# Recognizing a Helical Surface on Prefoldin Subunit Alpha 2

An exposed helical surface poses a problem of mixed chemistry: a binder must cover its nonpolar side chains while accommodating the charged and polar groups among them. The site on prefoldin subunit alpha 2 from *Methanocaldococcus jannaschii* was such a surface.

Target sequence: MVNEVIDINEAVRAYIAQIEGLRAEIGRLDATIATLRQSLATLKSLKTLGEGKTVLVPVGSIAQVEMKVEKMDKVVVSVGQNISAELEYEEALKYIEDEIKKLLTFRLVLEQAIAELYAKIEDLIAEAQQTSEEEKAEEEENEEKAE

Starting 64-residue minibinder: MSFDPKDLLDKDWTREDFEEYLEEAKEGGEDSFIEALKQVVRALIDKGDGKLFKIFIEVAMRLL

Co-folded model of the target and the binder:
Amino acid sequence: MVNEVIDINEAVRAYIAQIEGLRAEIGRLDATIATLRQSLATLKSLKTLGEGKTVLVPVGSIAQVEMKVEKMDKVVVSVGQNISAELEYEEALKYIEDEIKKLLTFRLVLEQAIAELYAKIEDLIAEAQQTSEEEKAEEEENEEKAE
Amino acid sequence: MSFDPKDLLDKDWTREDFEEYLEEAKEGGEDSFIEALKQVVRALIDKGDGKLFKIFIEVAMRLL
Repeated sequence: MVNEVIDINEAVRAYIAQIEGLRAEIGRLDATIATLRQSLATLKSLKTLGEGKTVLVPVGSIAQVEMKVEKMDKVVVSVGQNISAELEYEEALKYIEDEIKKLLTFRLVLEQAIAELYAKIEDLIAEAQQTSEEEKAEEEENEEKAE
Repeated sequence: MSFDPKDLLDKDWTREDFEEYLEEAKEGGEDSFIEALKQVVRALIDKGDGKLFKIFIEVAMRLL
């Protein structure tokens, strides 16, 4: 009984640690998705409202520079480690939207993994409760017979 | 190549094993890649090895 309870608690802790790790990864995915969505919104705003106008462009966190937005027919997009591609505006939007879709799909895979881990924890707890009740019943029966 | 994620129950995969499996799945298209991710996730949950799970996620994120 004691060894079985200790083993179950260790298994439950391991599953919980996996869940925590997955939640951390989902958090990183959500941050990336948010950044990409903001990039989409900014590109659309600059194309629709800023083309031909002067806008303020941030330089780091404490400075801004006035720049005229000439034309946004082309957008340079980061497509890999230190690699960028010049895409047509509409192609750039599609690329970013596709990246968001891939991240959301993987996020769903990780959410399903978390759900499965919780189910395994529930199964372990139920098995431990059933085993403990069976052992208690056997001990009571054996004590009656020894009387 | 015929990889079977159930092999994880008997043998730890290296980073290169995850890369080879997932790269081959990616060549079969996005649906093939997503299905491969799901199969590996299920096997890793059954194996209960959080270190391998983390390696898998790192590889998957790079190939995504």

All structures and binding effects described here were predicted by computation, and none was measured. Each mutant was made from the template, meaning the best design up to that point.

## 1. Positions 41, 45 and 53

The binder received V to A at position 41, I to W at 45 and F to Q at 53. V41 had rested on target V109 and A113, I45 on target A113, E116, L117 and K120, and F53 on target L22. The changes were predicted to destabilize the complex severely. No reliable binding geometry emerged, so contacts could not identify the cause.

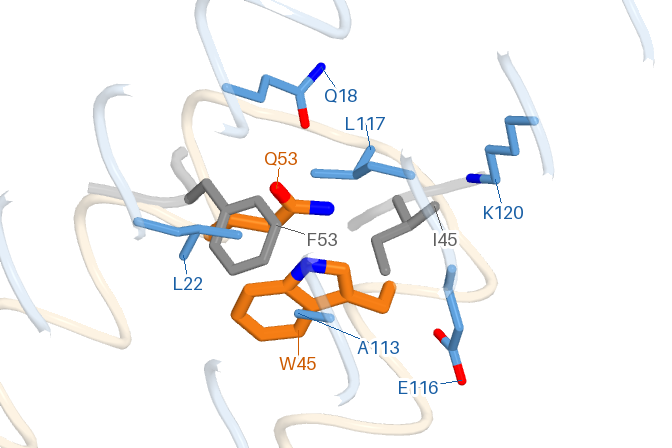
Changes I to W at 45 and F to Q at 53 near target L22 and L117, with old side chains gray, new ones orange and target residues blue. Dashes in these pictures mark polar contacts in a single prediction; some don't hold up in repeat predictions, and the text doesn't count them.

## 2. Positions 34 and 46

This mutant combined I to H at position 34, which lay against target T105, with D to E at 46, which formed a salt bridge to target K120. Predicted binding was essentially unchanged, and the template was retained. H34 only grazed target T105 and V109, while E46 made no lasting contact, suggesting that the salt bridge was dispensable.

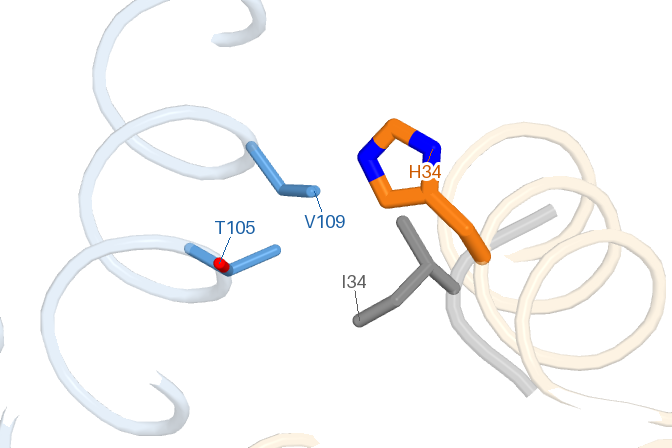
The change I to H at 34, beside target T105 and V109.

## 3. Positions 41, 46 and 49

The changes were V to M at position 41, D to Q at 46 and D to L at 49. V41 had contacted target V109 and A113, D46 had paired with target K120, and D49 had brushed target Q18. Predicted stability hardly moved, leaving the template in place. L49 settled against target Q18, perhaps offsetting the loose contacts of M41 and the lost salt bridge.

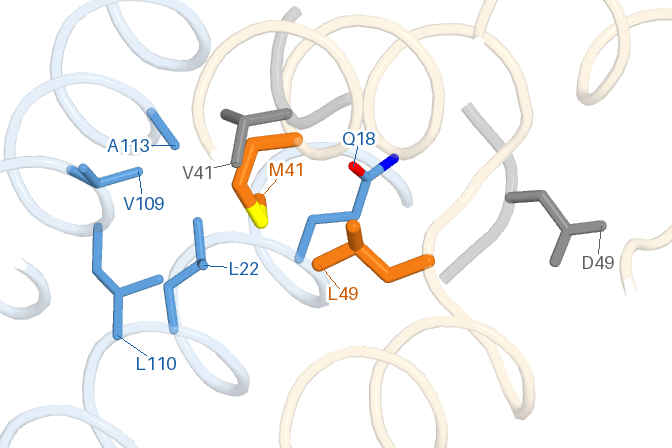
Changes V to M at 41 and D to L at 49, with target Q18, V109 and A113.

## 4. Positions 57, 60 and 61

The binder's fourth helix received I to R at position 57, A to M at 60 and M to Y at 61. Together, the old residues had covered target E25, L29, F106 and L110. Binding was predicted to be greatly impaired. The mutant could not be placed with confidence, possibly because the larger side chains, one charged, suited this mostly nonpolar patch poorly.

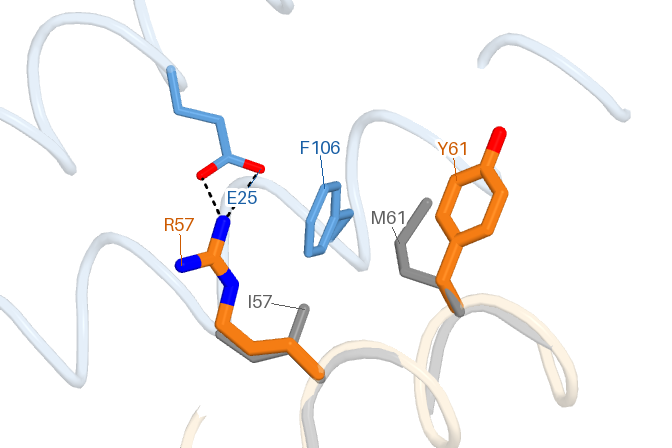
Changes I to R at 57 and M to Y at 61 with target E25 and F106, the old binder overlaid on the new pose.

## 5. Positions 34, 53 and 61

Here I to Q at position 34 accompanied F to Q at 53 and M to I at 61. I34 had touched target T105, F53 target L22, and M61 target L29 and F106. The combination was predicted to destabilize the complex. Those contacts survived, and Q53 added a hydrogen bond to target Q18, which may have been poor compensation for losing an aromatic ring.

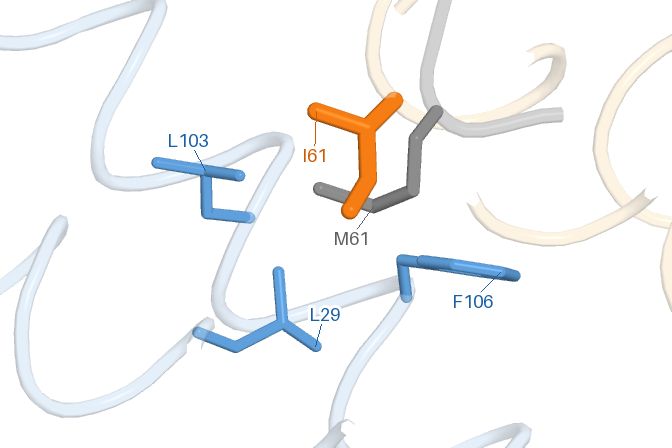
The change M to I at 61, among target L29, L103 and F106.

## 6. Positions 46, 57 and 64

This mutant carried D to E at position 46, I to H at 57 and L to E at 64. D46 had engaged target K120, I57 target E25 and L110, and L64 target F106. Severe destabilization was predicted, with no dependable arrangement of the chains. Since E46 had been tolerated earlier, suspicion fell on the loss of nonpolar side chains, though neither change was isolated.

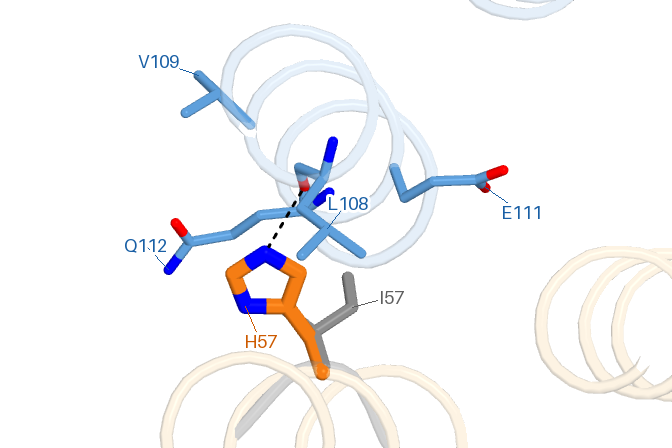
The change I to H at 57 with target L108, V109, E111 and Q112, the old binder superimposed on the new pose.

## 7. Positions 45, 49 and 53

The changes were I to V at position 45, D to S at 49 and F to W at 53. I45 had met target A113, E116, L117 and K120, D49 had grazed target Q18, and F53 had covered target L22. The mutant was predicted to improve binding and became the template. V45 and S49 kept their predecessors' contacts. W53 retained target L22, reached A113 and hydrogen-bonded to Q18, making its indole, a broad ring system with an NH donor, the likeliest contributor.

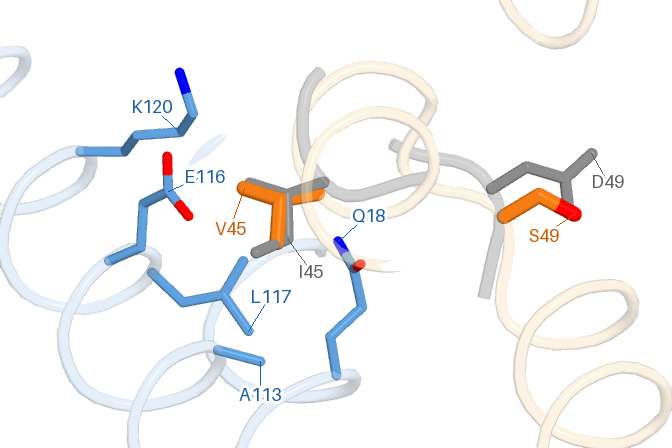
Changes I to V at 45 and D to S at 49, with target Q18, E116, L117 and K120.

## 8. Positions 49, 53 and 64

Next came S to H at position 49, W to N at 53 and L to Y at 64. S49 had brushed target Q18, W53 had spanned target Q18, L22 and A113, and L64 had contacted target K102 and F106. These changes were predicted to impair binding sharply. H49 stayed peripheral, and Y64 traded target F106 for T105. N53 merely grazed target L22, so losing the indole probably mattered.

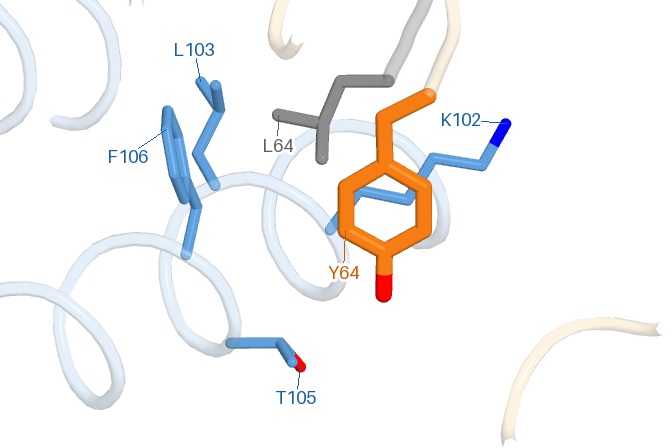
The change L to Y at 64, near target K102, T105 and F106.

## 9. Positions 37, 60 and 64

The binder received L to Q at position 37, A to V at 60 and L to F at 64. All three old residues had touched target F106, and L64 had also engaged target K102. The set was predicted to stabilize the complex and was carried forward. Each new residue still met target F106, and F64 added target L103 while losing a backbone hydrogen bond to K102. Fuller nonpolar packing plausibly explained the gain.

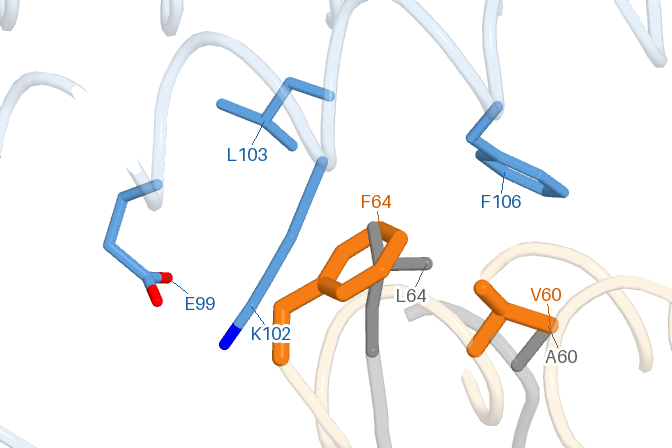
Changes L to F at 64 and A to V at 60, with target K102, L103 and F106.

## 10. Positions 44, 48 and 53

This mutant joined L to S at position 44, G to Q at 48 and W to F at 53. L44 and G48 had lightly touched target Q18, to which W53 was hydrogen-bonded. The complex was predicted to be strongly destabilized. F53 kept the packing but lost that bond, while Q48 gained hydrogen bonds to target Y15 and Q18. Losing the indole, or disturbing the binder's fold at 44 and 48, may have outweighed those additions.

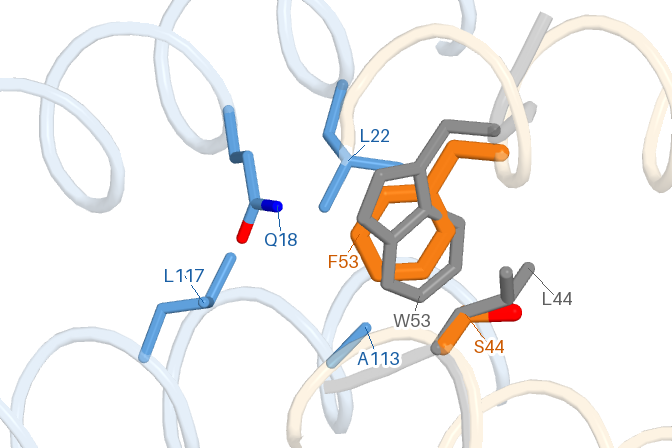
Changes W to F at 53 and L to S at 44, with target Q18, L22 and A113.

## 11. Positions 49 and 57

S to Q at position 49, which skimmed target Q18, was paired with I to F at 57, which lay against target E25, F106 and L110. The pair was predicted to impair binding. Q49 remained marginal and F57 additionally reached target L29, but binder Q37 and K38 lost their packing. The ring may have shifted the neighboring helix.

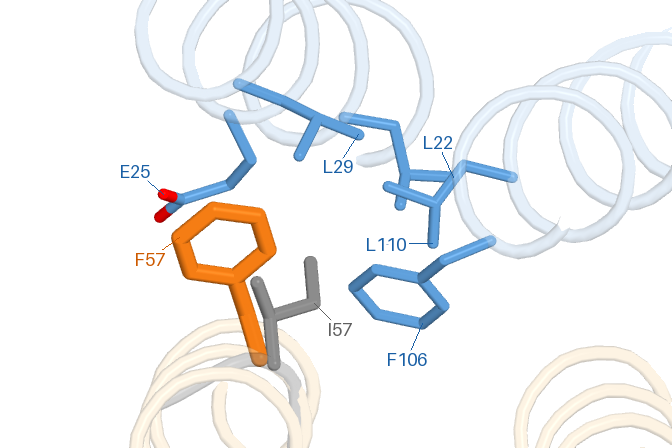
The change I to F at 57, among target E25, L29, F106 and L110.

## 12. Positions 45 and 64

The changes were V to S at position 45 and F to E at 64. V45 had contacted target A113, E116, L117 and K120, and F64 target K102, L103 and F106. Predicted binding stayed about level, and the template was kept. S45 hydrogen-bonded to target E116, E64 still touched target K102 and L103, and binder E30 gained a salt bridge to target K102. Polar interactions apparently made up for lost packing.

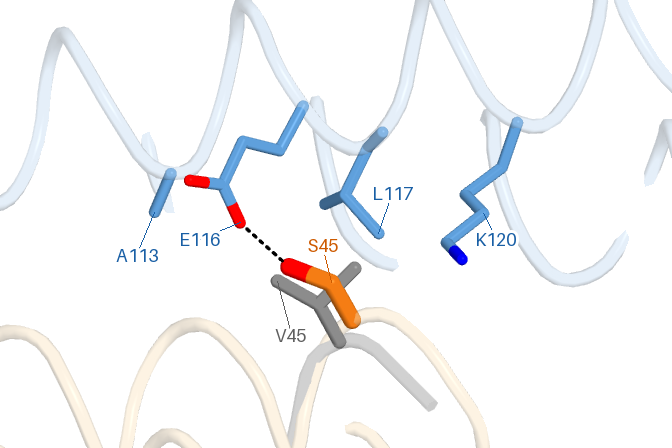
The change V to S at 45, beside target A113, E116, L117 and K120.

## 13. Positions 28 and 64

G to K at position 28, which had no persistent target contact, accompanied F to L at 64, which rested on target K102, L103 and F106. A slight improvement in binding was predicted, and this mutant became the template. K28 likewise found no partner, while L64 touched target L103 and regained its backbone hydrogen bond to K102. That bond may have helped, as may replacing a helical glycine.

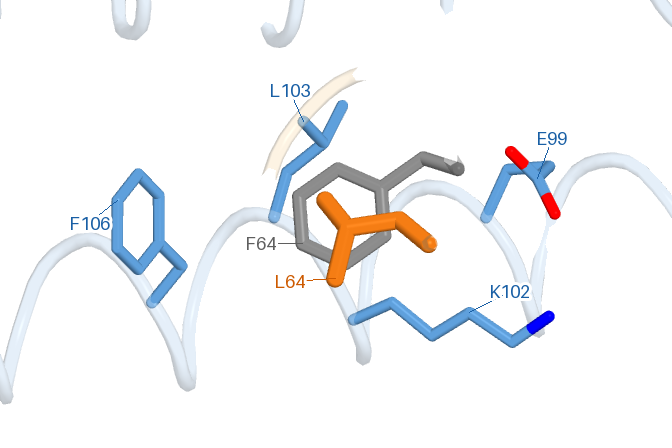
The change F to L at 64, near target K102, L103 and F106.

## 14. Positions 45, 46 and 48

This mutant carried V to W at position 45, D to Q at 46 and G to I at 48. V45 had met target E116, L117 and K120, D46 had paired with target K120, and the G48 backbone had hydrogen-bonded to target Q18. The changes were predicted to destabilize the complex greatly. W45 kept only target K120, Q46 disengaged, and I48 met target A14 and Y15. Binder W53 and L64 lost their hydrogen bonds, suggesting that added bulk had displaced the binder.

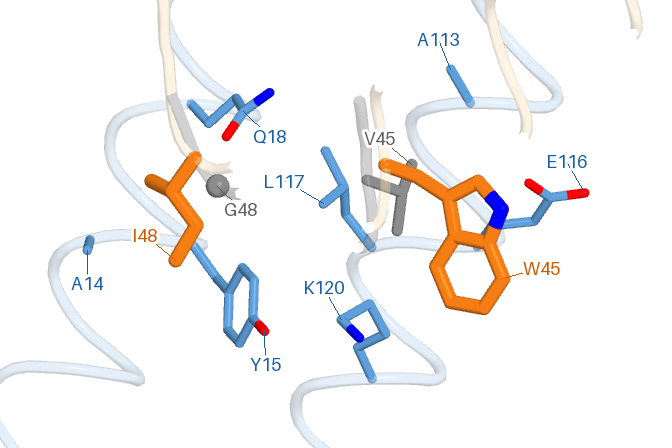
Changes V to W at 45 and G to I at 48, with target A14, Y15, Q18 and K120.

## 15. Positions 2, 19 and 41

The binder received S to L at position 2, E to T at 19 and V to L at 41. Of the old residues, only V41 had a steady partner, target A113. Binding was predicted to be impaired, so the template stood. L41 added target V109, but V45 lost target L117, and L64 lost target K102 and L103. Leucine may have fitted awkwardly, although methionine had been tolerated here and the other changes could have acted through the fold.

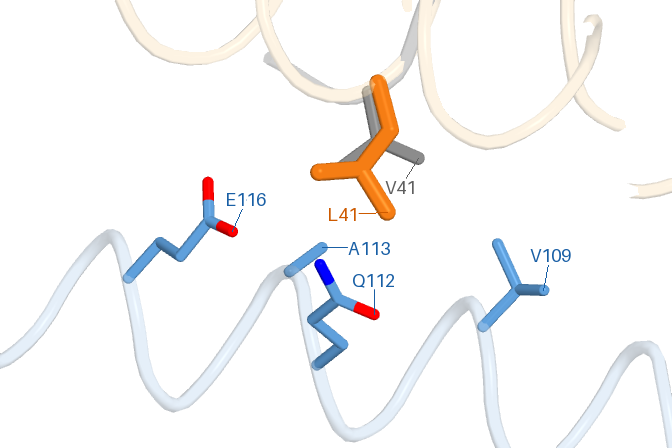
The change V to L at 41, beside target V109, Q112, A113 and E116.

## What the site favored

Mutant 13 was the best design, with predicted binding far better than at the start and a confidently modelled interface. It carried K28, Q37, V45, S49, W53 and V60, with position 64 restored to leucine.

Final sequence: MSFDPKDLLDKDWTREDFEEYLEEAKEKGEDSFIEAQKQVVRALVDKGSGKLWKIFIEVVMRLL

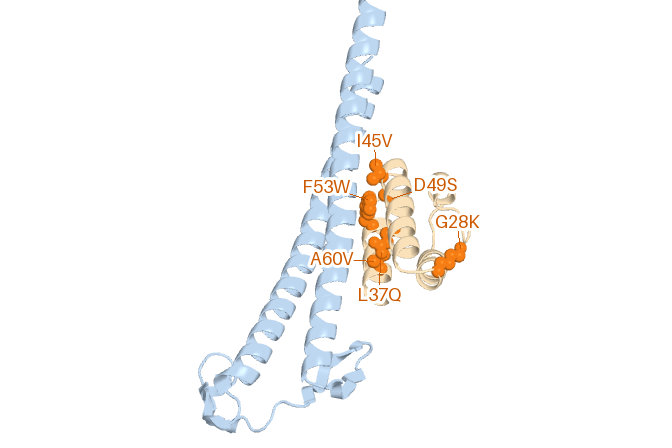
The final complex, with the target pale blue, the binder pale orange and side chains differing from the start as orange spheres.

Because changes always came in groups, individual preferences remained inferences. The predictions favored tryptophan at binder position 53, covering target L22 and A113 while hydrogen-bonding to Q18. They also favored nonpolar I57, V60 and M61, alongside F56 and Q37, around target F106. Valine suited positions 41 and 45, and leucine or phenylalanine suited 64. Serine at 45 and glutamate at 64 were tolerated together, and the salt bridge from 46 appeared optional.

The predictions disfavored designs with smaller polar residues at 53, charged or aromatic residues at 57, tryptophan at 45, or bulky replacements for the loop glycine at 48.